# Fitting a nanobody to a Beggiatoa DUF4426 protein

The starting design is a 113-residue nanobody that sits against several strands and loops of its target, a DUF4426 domain-containing protein from Beggiatoa. Every structure and every effect on binding described here comes from a prediction model, not a laboratory test.

Target sequence: MRVLIYGFYALLLLTVSVKAEQAVFGDYVVHYAAIPTVAIPEEMAKKYQIMQGAHYGLLNVSVFQTAKEGADKAVFANISATMREANGKEQEILLRLVQETGISYVGVFPFREGASLTFTLMVDPNLQGTVQQITFSQSFFSD

Starting nanobody: DVQLVESGGGLVQPGGSLRLSCAASESILSIKLIAWYRQGPGEQRELVAVIFTNGQAGYADSVKGRFTISRDNAKNMVYLLMSNLRPEDTAVYYCNRGRGGPWGQGTQVTVSS

Residues are numbered sequentially along each chain, not by an antibody scheme. The binder's Leu47 and Val50 rest on a hydrophobic patch formed by the target's Phe76 and Leu127. In CDR1, the first of the binder's variable loops, Lys32 and Leu33 meet the target's Asn78. In CDR2, Phe52 lies against the target's Leu97 and Tyr105.

Each candidate is made from the baseline, meaning the best design so far, and compared with it.

## Small residues and polar contacts across the CDRs

The first candidate swaps the binder's alanine 35 to serine in CDR1 and asparagine 54 to aspartate in CDR2. For this variant, the predicted binding affinity declines. In the baseline, Ala35 only grazes the target's Leu127, and Asn54 its Arg96. The model cannot place the variant with confidence, so there are no new contacts to read and neither swap can be singled out.

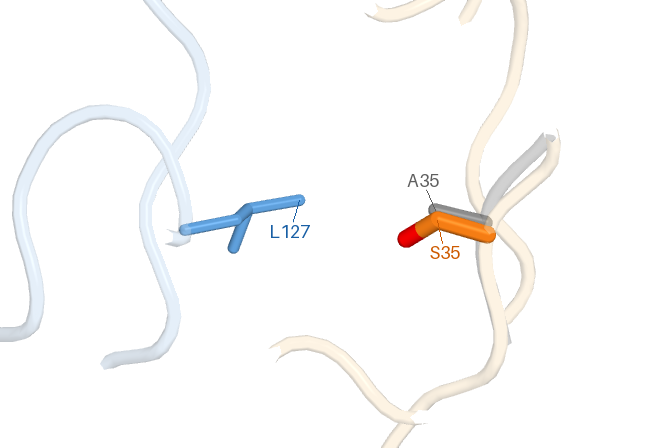
Alanine 35 to serine beside the target's Leu127, with the old side chain in gray, the new one in orange and the target in blue. Here and below, any dashes link polar atoms that lie close in one sampled model; the text follows the consensus of the predictions, so the two can differ.

Next come glycine 58 to lysine in CDR2 and glycine 98 to histidine in CDR3. The computed strength of binding shrinks sharply. Gly58 lightly touches the target's Phe76, Leu97 and Gln99, while Gly98 brushes its Asp124, Leu127, Gln128 and Gly129. No reliable pose emerges with the larger residues. Crowding is a plausible cause, at either site or both.

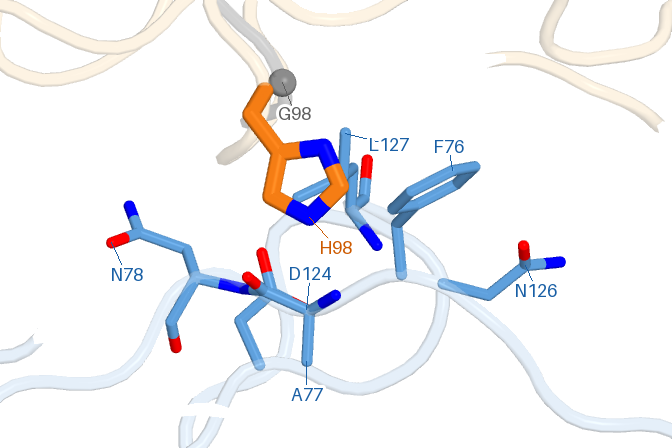
Glycine 98 to histidine, laid onto the baseline pose near the target's Asn78, Asp124 and Leu127.

With lysine 32 to asparagine in CDR1, the prediction flags affinity as far down. Lys32 hydrogen bonds to the target's Asn78 and to the backbone of its Ile79, whereas the variant has no dependable placement. Asparagine can also donate hydrogen bonds, but it is shorter and uncharged, so it probably cannot reach this strand as lysine does.

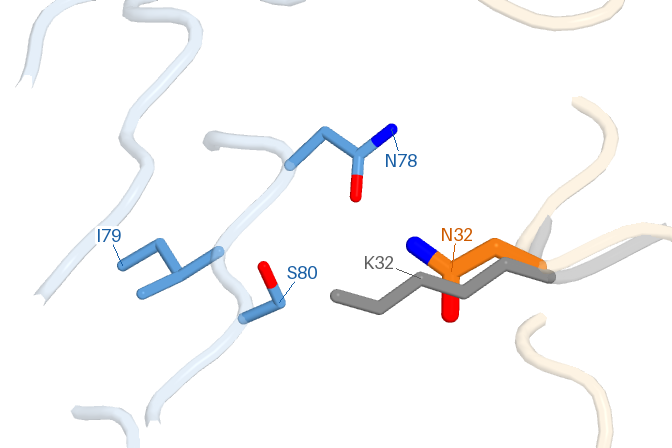
Lysine 32 to asparagine, overlaid on the baseline pose beside the target's Asn78, Ile79 and Ser80.

## CDR2 and the target's strands

Predicted affinity after swapping glycine 58 to serine is greatly reduced. Glycine's light contact with the target's Phe76, Leu97 and Gln99 gives way to an uncertain pose. Serine is a small addition, which suggests that the site has almost no spare room or needs a backbone shape that glycine adopts most easily. The starting design remains the baseline.

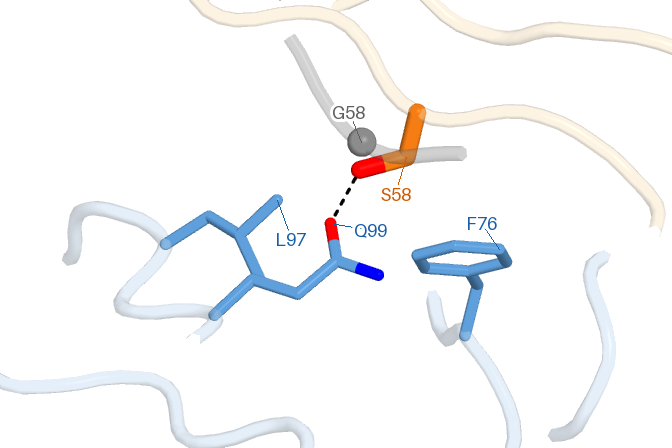
Glycine 58 to serine, with the target's Phe76, Leu97 and Gln99.

For the phenylalanine 52 to tyrosine variant, the modelled binding affinity improves. Phe52 offers only nonpolar contact with the target's Leu97 and Tyr105. Tyr52 keeps a ring against Tyr105 and adds hydrogen bonds to that residue and to the backbone of the target's Ala77. The new hydroxyl appears to find polar partners beside an otherwise greasy surface. Tyr52 joins the baseline.

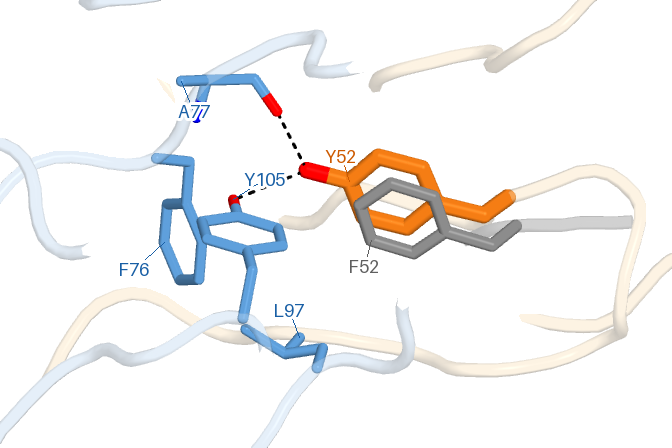
Phenylalanine 52 to tyrosine among the target's Phe76, Ala77, Leu97 and Tyr105.

When glutamine 56 goes to isoleucine, the expected strength of binding persists at about the same level. Gln56 leans on the target's Arg96. Ile56 reaches both Arg96 and Leu97, and the binder's Tyr52 also settles against Leu97. A hydrophobic side chain is a reasonable neighbor for leucine, but the extra contact brings no clear benefit, so Gln56 stays.

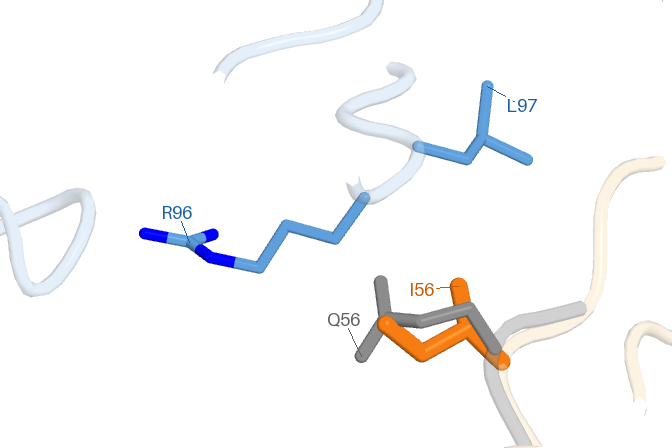
Glutamine 56 to isoleucine beside the target's Arg96 and Leu97.

Swapping glycine 58 to asparagine sends predicted affinity steeply down. Where glycine fits close to the target's Phe76, Leu97 and Gln99, asparagine leaves the model without a convincing complex. This agrees with the serine candidate and with the pair that included lysine: position 58 seems to need the absence of a side chain. Gly58 is kept.

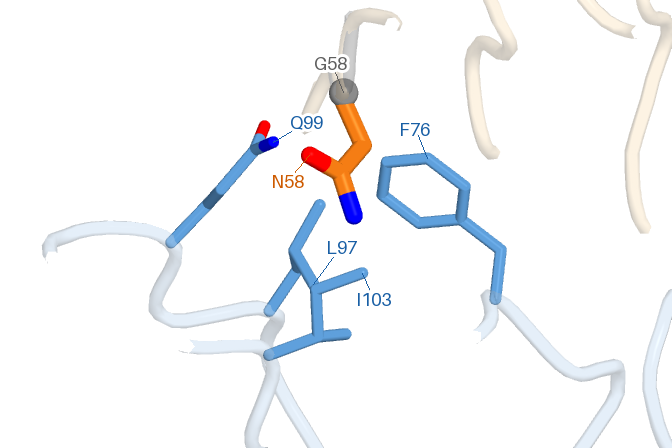
Glycine 58 to asparagine, laid onto the baseline pose among the target's Phe76, Leu97, Gln99 and Ile103.

Computed affinity after asparagine 54 to aspartate, this time alone, is improved. Asn54 skims the target's Leu95 and Arg96, and Asp54 skims only Arg96. Nearby, the binder's Tyr52 gains contact with the target's Leu97, while its Gln56 comes away from Arg96. Attraction between the new negative charge and the arginine could explain the gain, though so light a contact cannot establish that.

Asp54 is carried forward. Its result casts suspicion on Ser35 in the first candidate, with the caveat that the baseline has since changed at position 52.

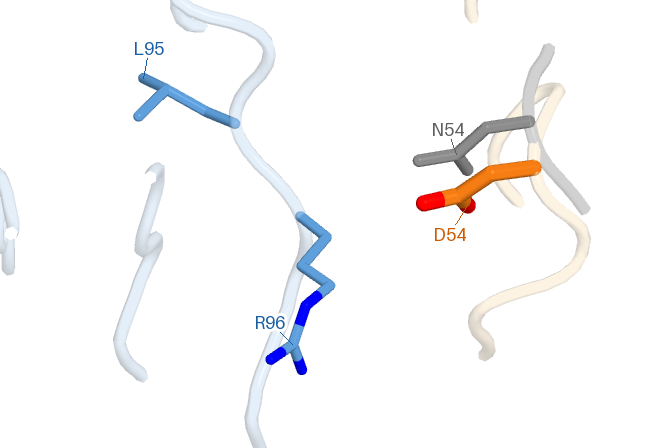
Asparagine 54 to aspartate near the target's Leu95 and Arg96.

## Around the target's Asn78 and Leu127

For the leucine 33 to phenylalanine variant in CDR1, the predicted binding affinity declines. Both side chains lie against the target's Asn78 and Leu127, so the differences are elsewhere. The binder's Val50 gains contact with Leu127, and its Gln56 with Arg96 and the Leu97 backbone. However, its Lys32 loses the hydrogen bonds to Asn78 and Ile79, and its Tyr52 leaves Leu97. The bulkier ring may disturb the neighboring lysine at a cost the new contacts do not repay. Leu33 stays for this round.

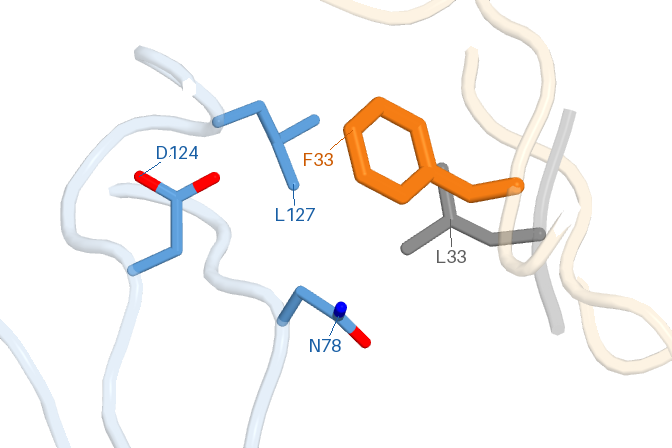
Leucine 33 to phenylalanine, with the target's Asn78, Asp124 and Leu127.

With glycine 98 to proline in CDR3, the modelled strength of binding shrinks drastically. Proline presses on the target's Leu127, which glycine only brushes, and the binder's Arg99 comes against the target's Gly129. But a hydrogen bond between the backbones of binder Gly100 and target Leu127 disappears. Proline's rigid ring probably forces the loop into a less suitable shape, and the swap is dropped.

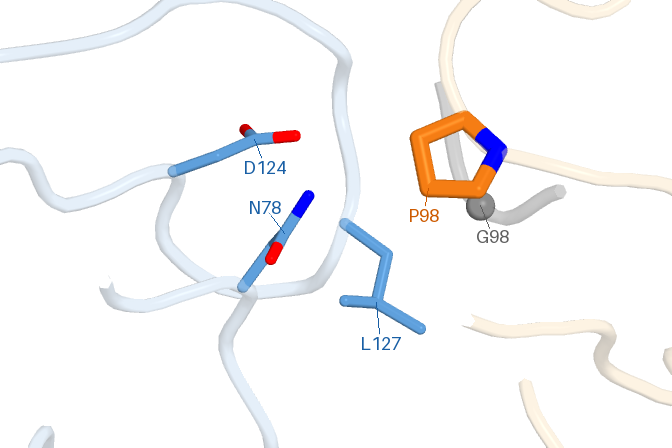
Glycine 98 to proline near the target's Asn78, Asp124 and Leu127.

## CDR2 beside the target's Arg96 and Gln99

For aspartate 54 to glutamate, the affinity prediction points down. Asp54 just reaches the target's Arg96, while Glu54 makes no consistent contact, although the binder's Gln56 returns to that arginine. Both acids carry the same charge, so charge alone does not explain the preference. The shorter aspartate may hold it in a better place, and it remains in the baseline.

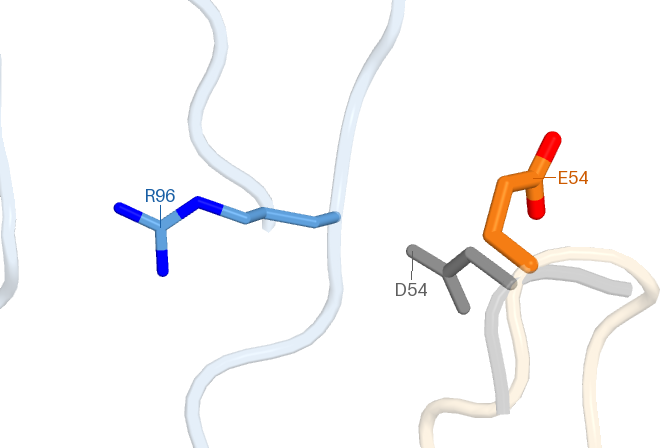
Aspartate 54 to glutamate beside the target's Arg96.

Expected affinity after tyrosine 59 to glutamine is reduced. The backbone of Tyr59 hydrogen bonds to the target's Gln99, whereas Gln59 only grazes that residue and the target's Phe76. The binder's Tyr37 and Val50 gain contacts with the target's Leu127, evidently without making up the difference. Since the lost bond comes from the backbone, the tyrosine ring may help indirectly by positioning this stretch of chain. Tyr59 is retained.

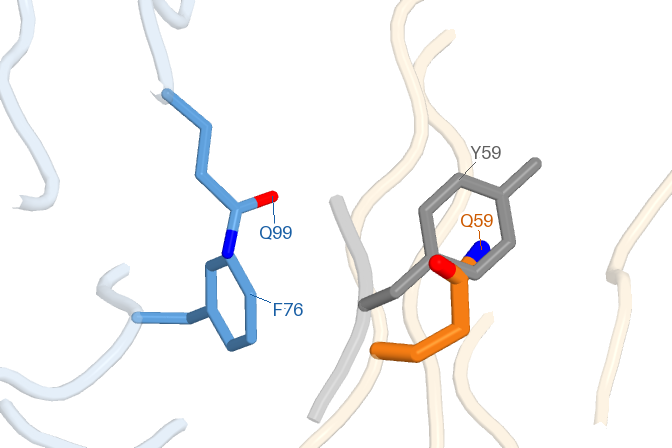
Tyrosine 59 to glutamine, with the target's Phe76 and Gln99.

## CDR3 and the target loop from Asn126 to Gly129

The next candidate combines leucine 33 to alanine with glycine 98 to asparagine. Its computed binding affinity improves. Ala33 keeps leucine's contact with the target's Asn78 but gives up Leu127. Asn98 now rests on the target's Leu127 and Gly129, which glycine hardly touches. The binder's Arg99 also meets Leu127 and hydrogen bonds to the side chain and backbone of the target's Asn126.

In exchange, the hydrogen bonds from binder Lys32 to Asn78 and from binder Gly100 to Leu127 are lost. Trimming position 33 may make room for a larger residue at 98, but neither swap is tested alone, so the credit belongs to the pair. Both enter the baseline.

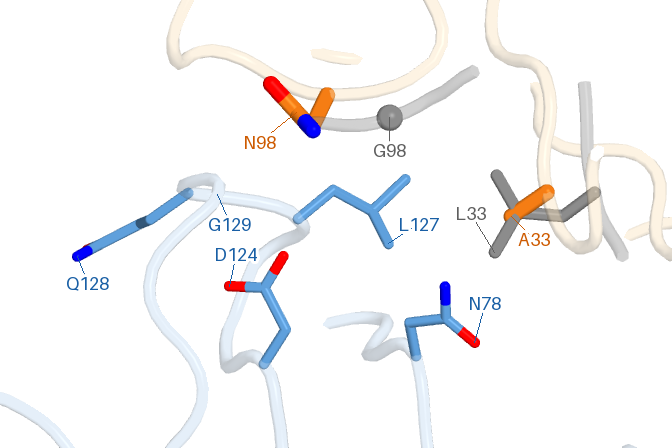
Leucine 33 to alanine and glycine 98 to asparagine, with the target's Asn78, Asp124, Leu127, Gln128 and Gly129.

For the glycine 100 to asparagine variant, the predicted strength of binding is roughly unchanged. Gly100 hydrogen bonds through its backbone to the backbone of the target's Gln128, and Asn100 bonds to that same partner. The binder's Ala33 gains contact with Leu127, while its Leu47 and Asn98 lose theirs, and Asn98 also leaves Gly129. The reshuffle offers no clear advantage, so Gly100 stays.

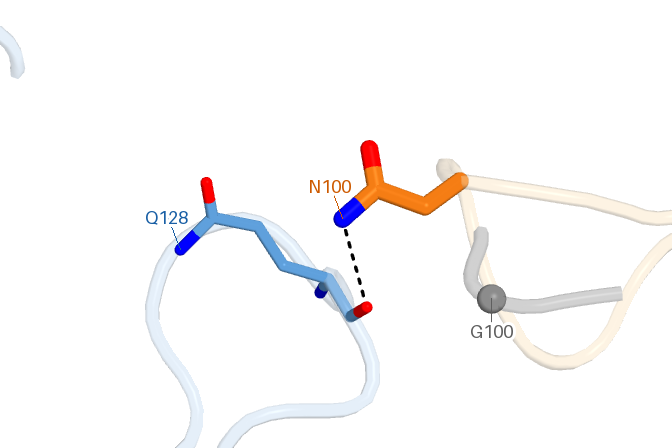
Glycine 100 to asparagine beside the target's Gln128.

## The CDR2 and CDR3 contact patches

Swapping tyrosine 52 to arginine takes modelled affinity far down. Tyr52 lies against the target's Tyr105 and hydrogen bonds to it and to the Ala77 backbone, but the arginine variant cannot be placed reliably. Arginine is a good hydrogen bond donor, yet its flexible, charged side chain is probably a poor substitute where both phenylalanine and tyrosine supply an aromatic ring. The baseline keeps Tyr52.

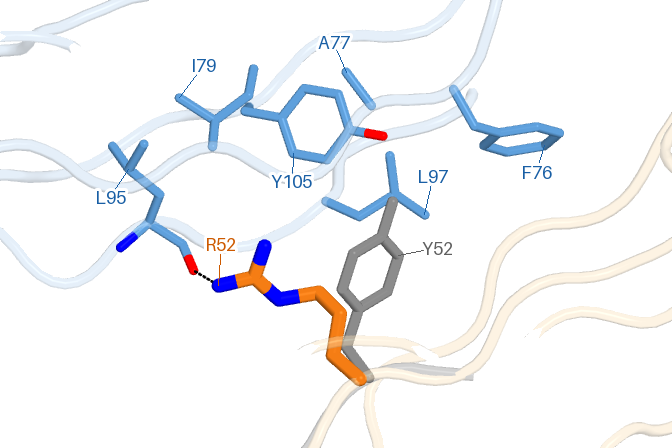
Tyrosine 52 to arginine among target residues including Phe76, Ala77, Leu97 and Tyr105.

Predicted affinity after aspartate 54 to threonine together with asparagine 98 to arginine is greatly reduced. The first swap removes a negative charge near the target's Leu95 and Arg96. The second puts a long, positive side chain where Asn98 fits against the target's Leu127 and Gly129. Either could be harmful, and with no trustworthy pose the contacts cannot say which. Neither is kept.

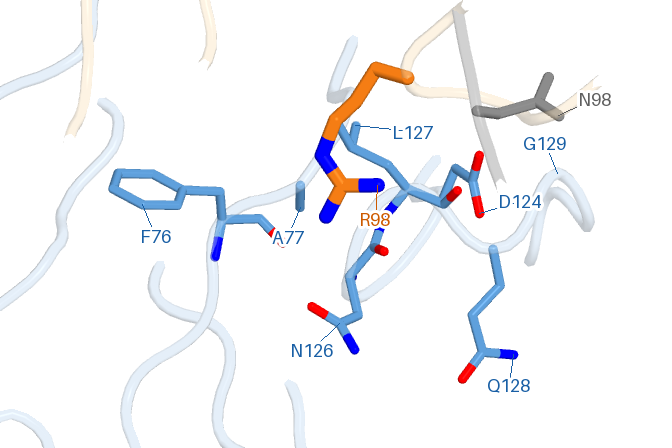
Asparagine 98 to arginine, overlaid on the baseline pose near the target's Asp124, Asn126, Leu127, Gln128 and Gly129.

## The whole interface

The best design overall carries leucine 33 to alanine, phenylalanine 52 to tyrosine, asparagine 54 to aspartate and glycine 98 to asparagine. It is predicted to bind far better than the starting design, and its interface is modelled with confidence.

Final nanobody: DVQLVESGGGLVQPGGSLRLSCAASESILSIKAIAWYRQGPGEQRELVAVIYTDGQAGYADSVKGRFTISRDNAKNMVYLLMSNLRPEDTAVYYCNRNRGGPWGQGTQVTVSS

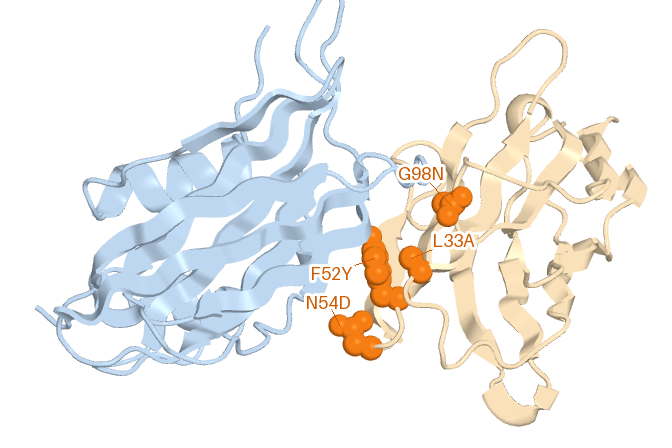
The final complex, with the target in pale blue, the binder in pale orange and the side chains that differ from the start as orange spheres.

Along the target's strands, the predictions favor an aromatic ring at binder position 52, preferably tyrosine, which can hydrogen bond to the target's Ala77 and Tyr105. They also favor lysine at 32, reaching the target's Ile79 backbone, a short acid at 54 near its Arg96, and tyrosine at 59 beside its Gln99. The binder's Leu47 and Val50 cover the target's Phe76, and its Lys64 bonds to the target's Glu100 backbone, though no candidate tests these positions.

At the target's Leu127 loop, the predictions favor a small alanine at binder position 33 paired with asparagine at 98. In that arrangement, the binder's Arg99 and Gly100 hydrogen bond along the target from Asn126 to Gln128. Isoleucine at 56 and asparagine at 100 are tolerated without a clear gain.

The clearest thing to avoid, according to these predictions, is a side chain at binder position 58, even though its glycine makes so little contact. They also disfavor asparagine at 32, a bulky ring at 33, arginine at 52, the longer acid at 54, glutamine at 59 and proline at 98.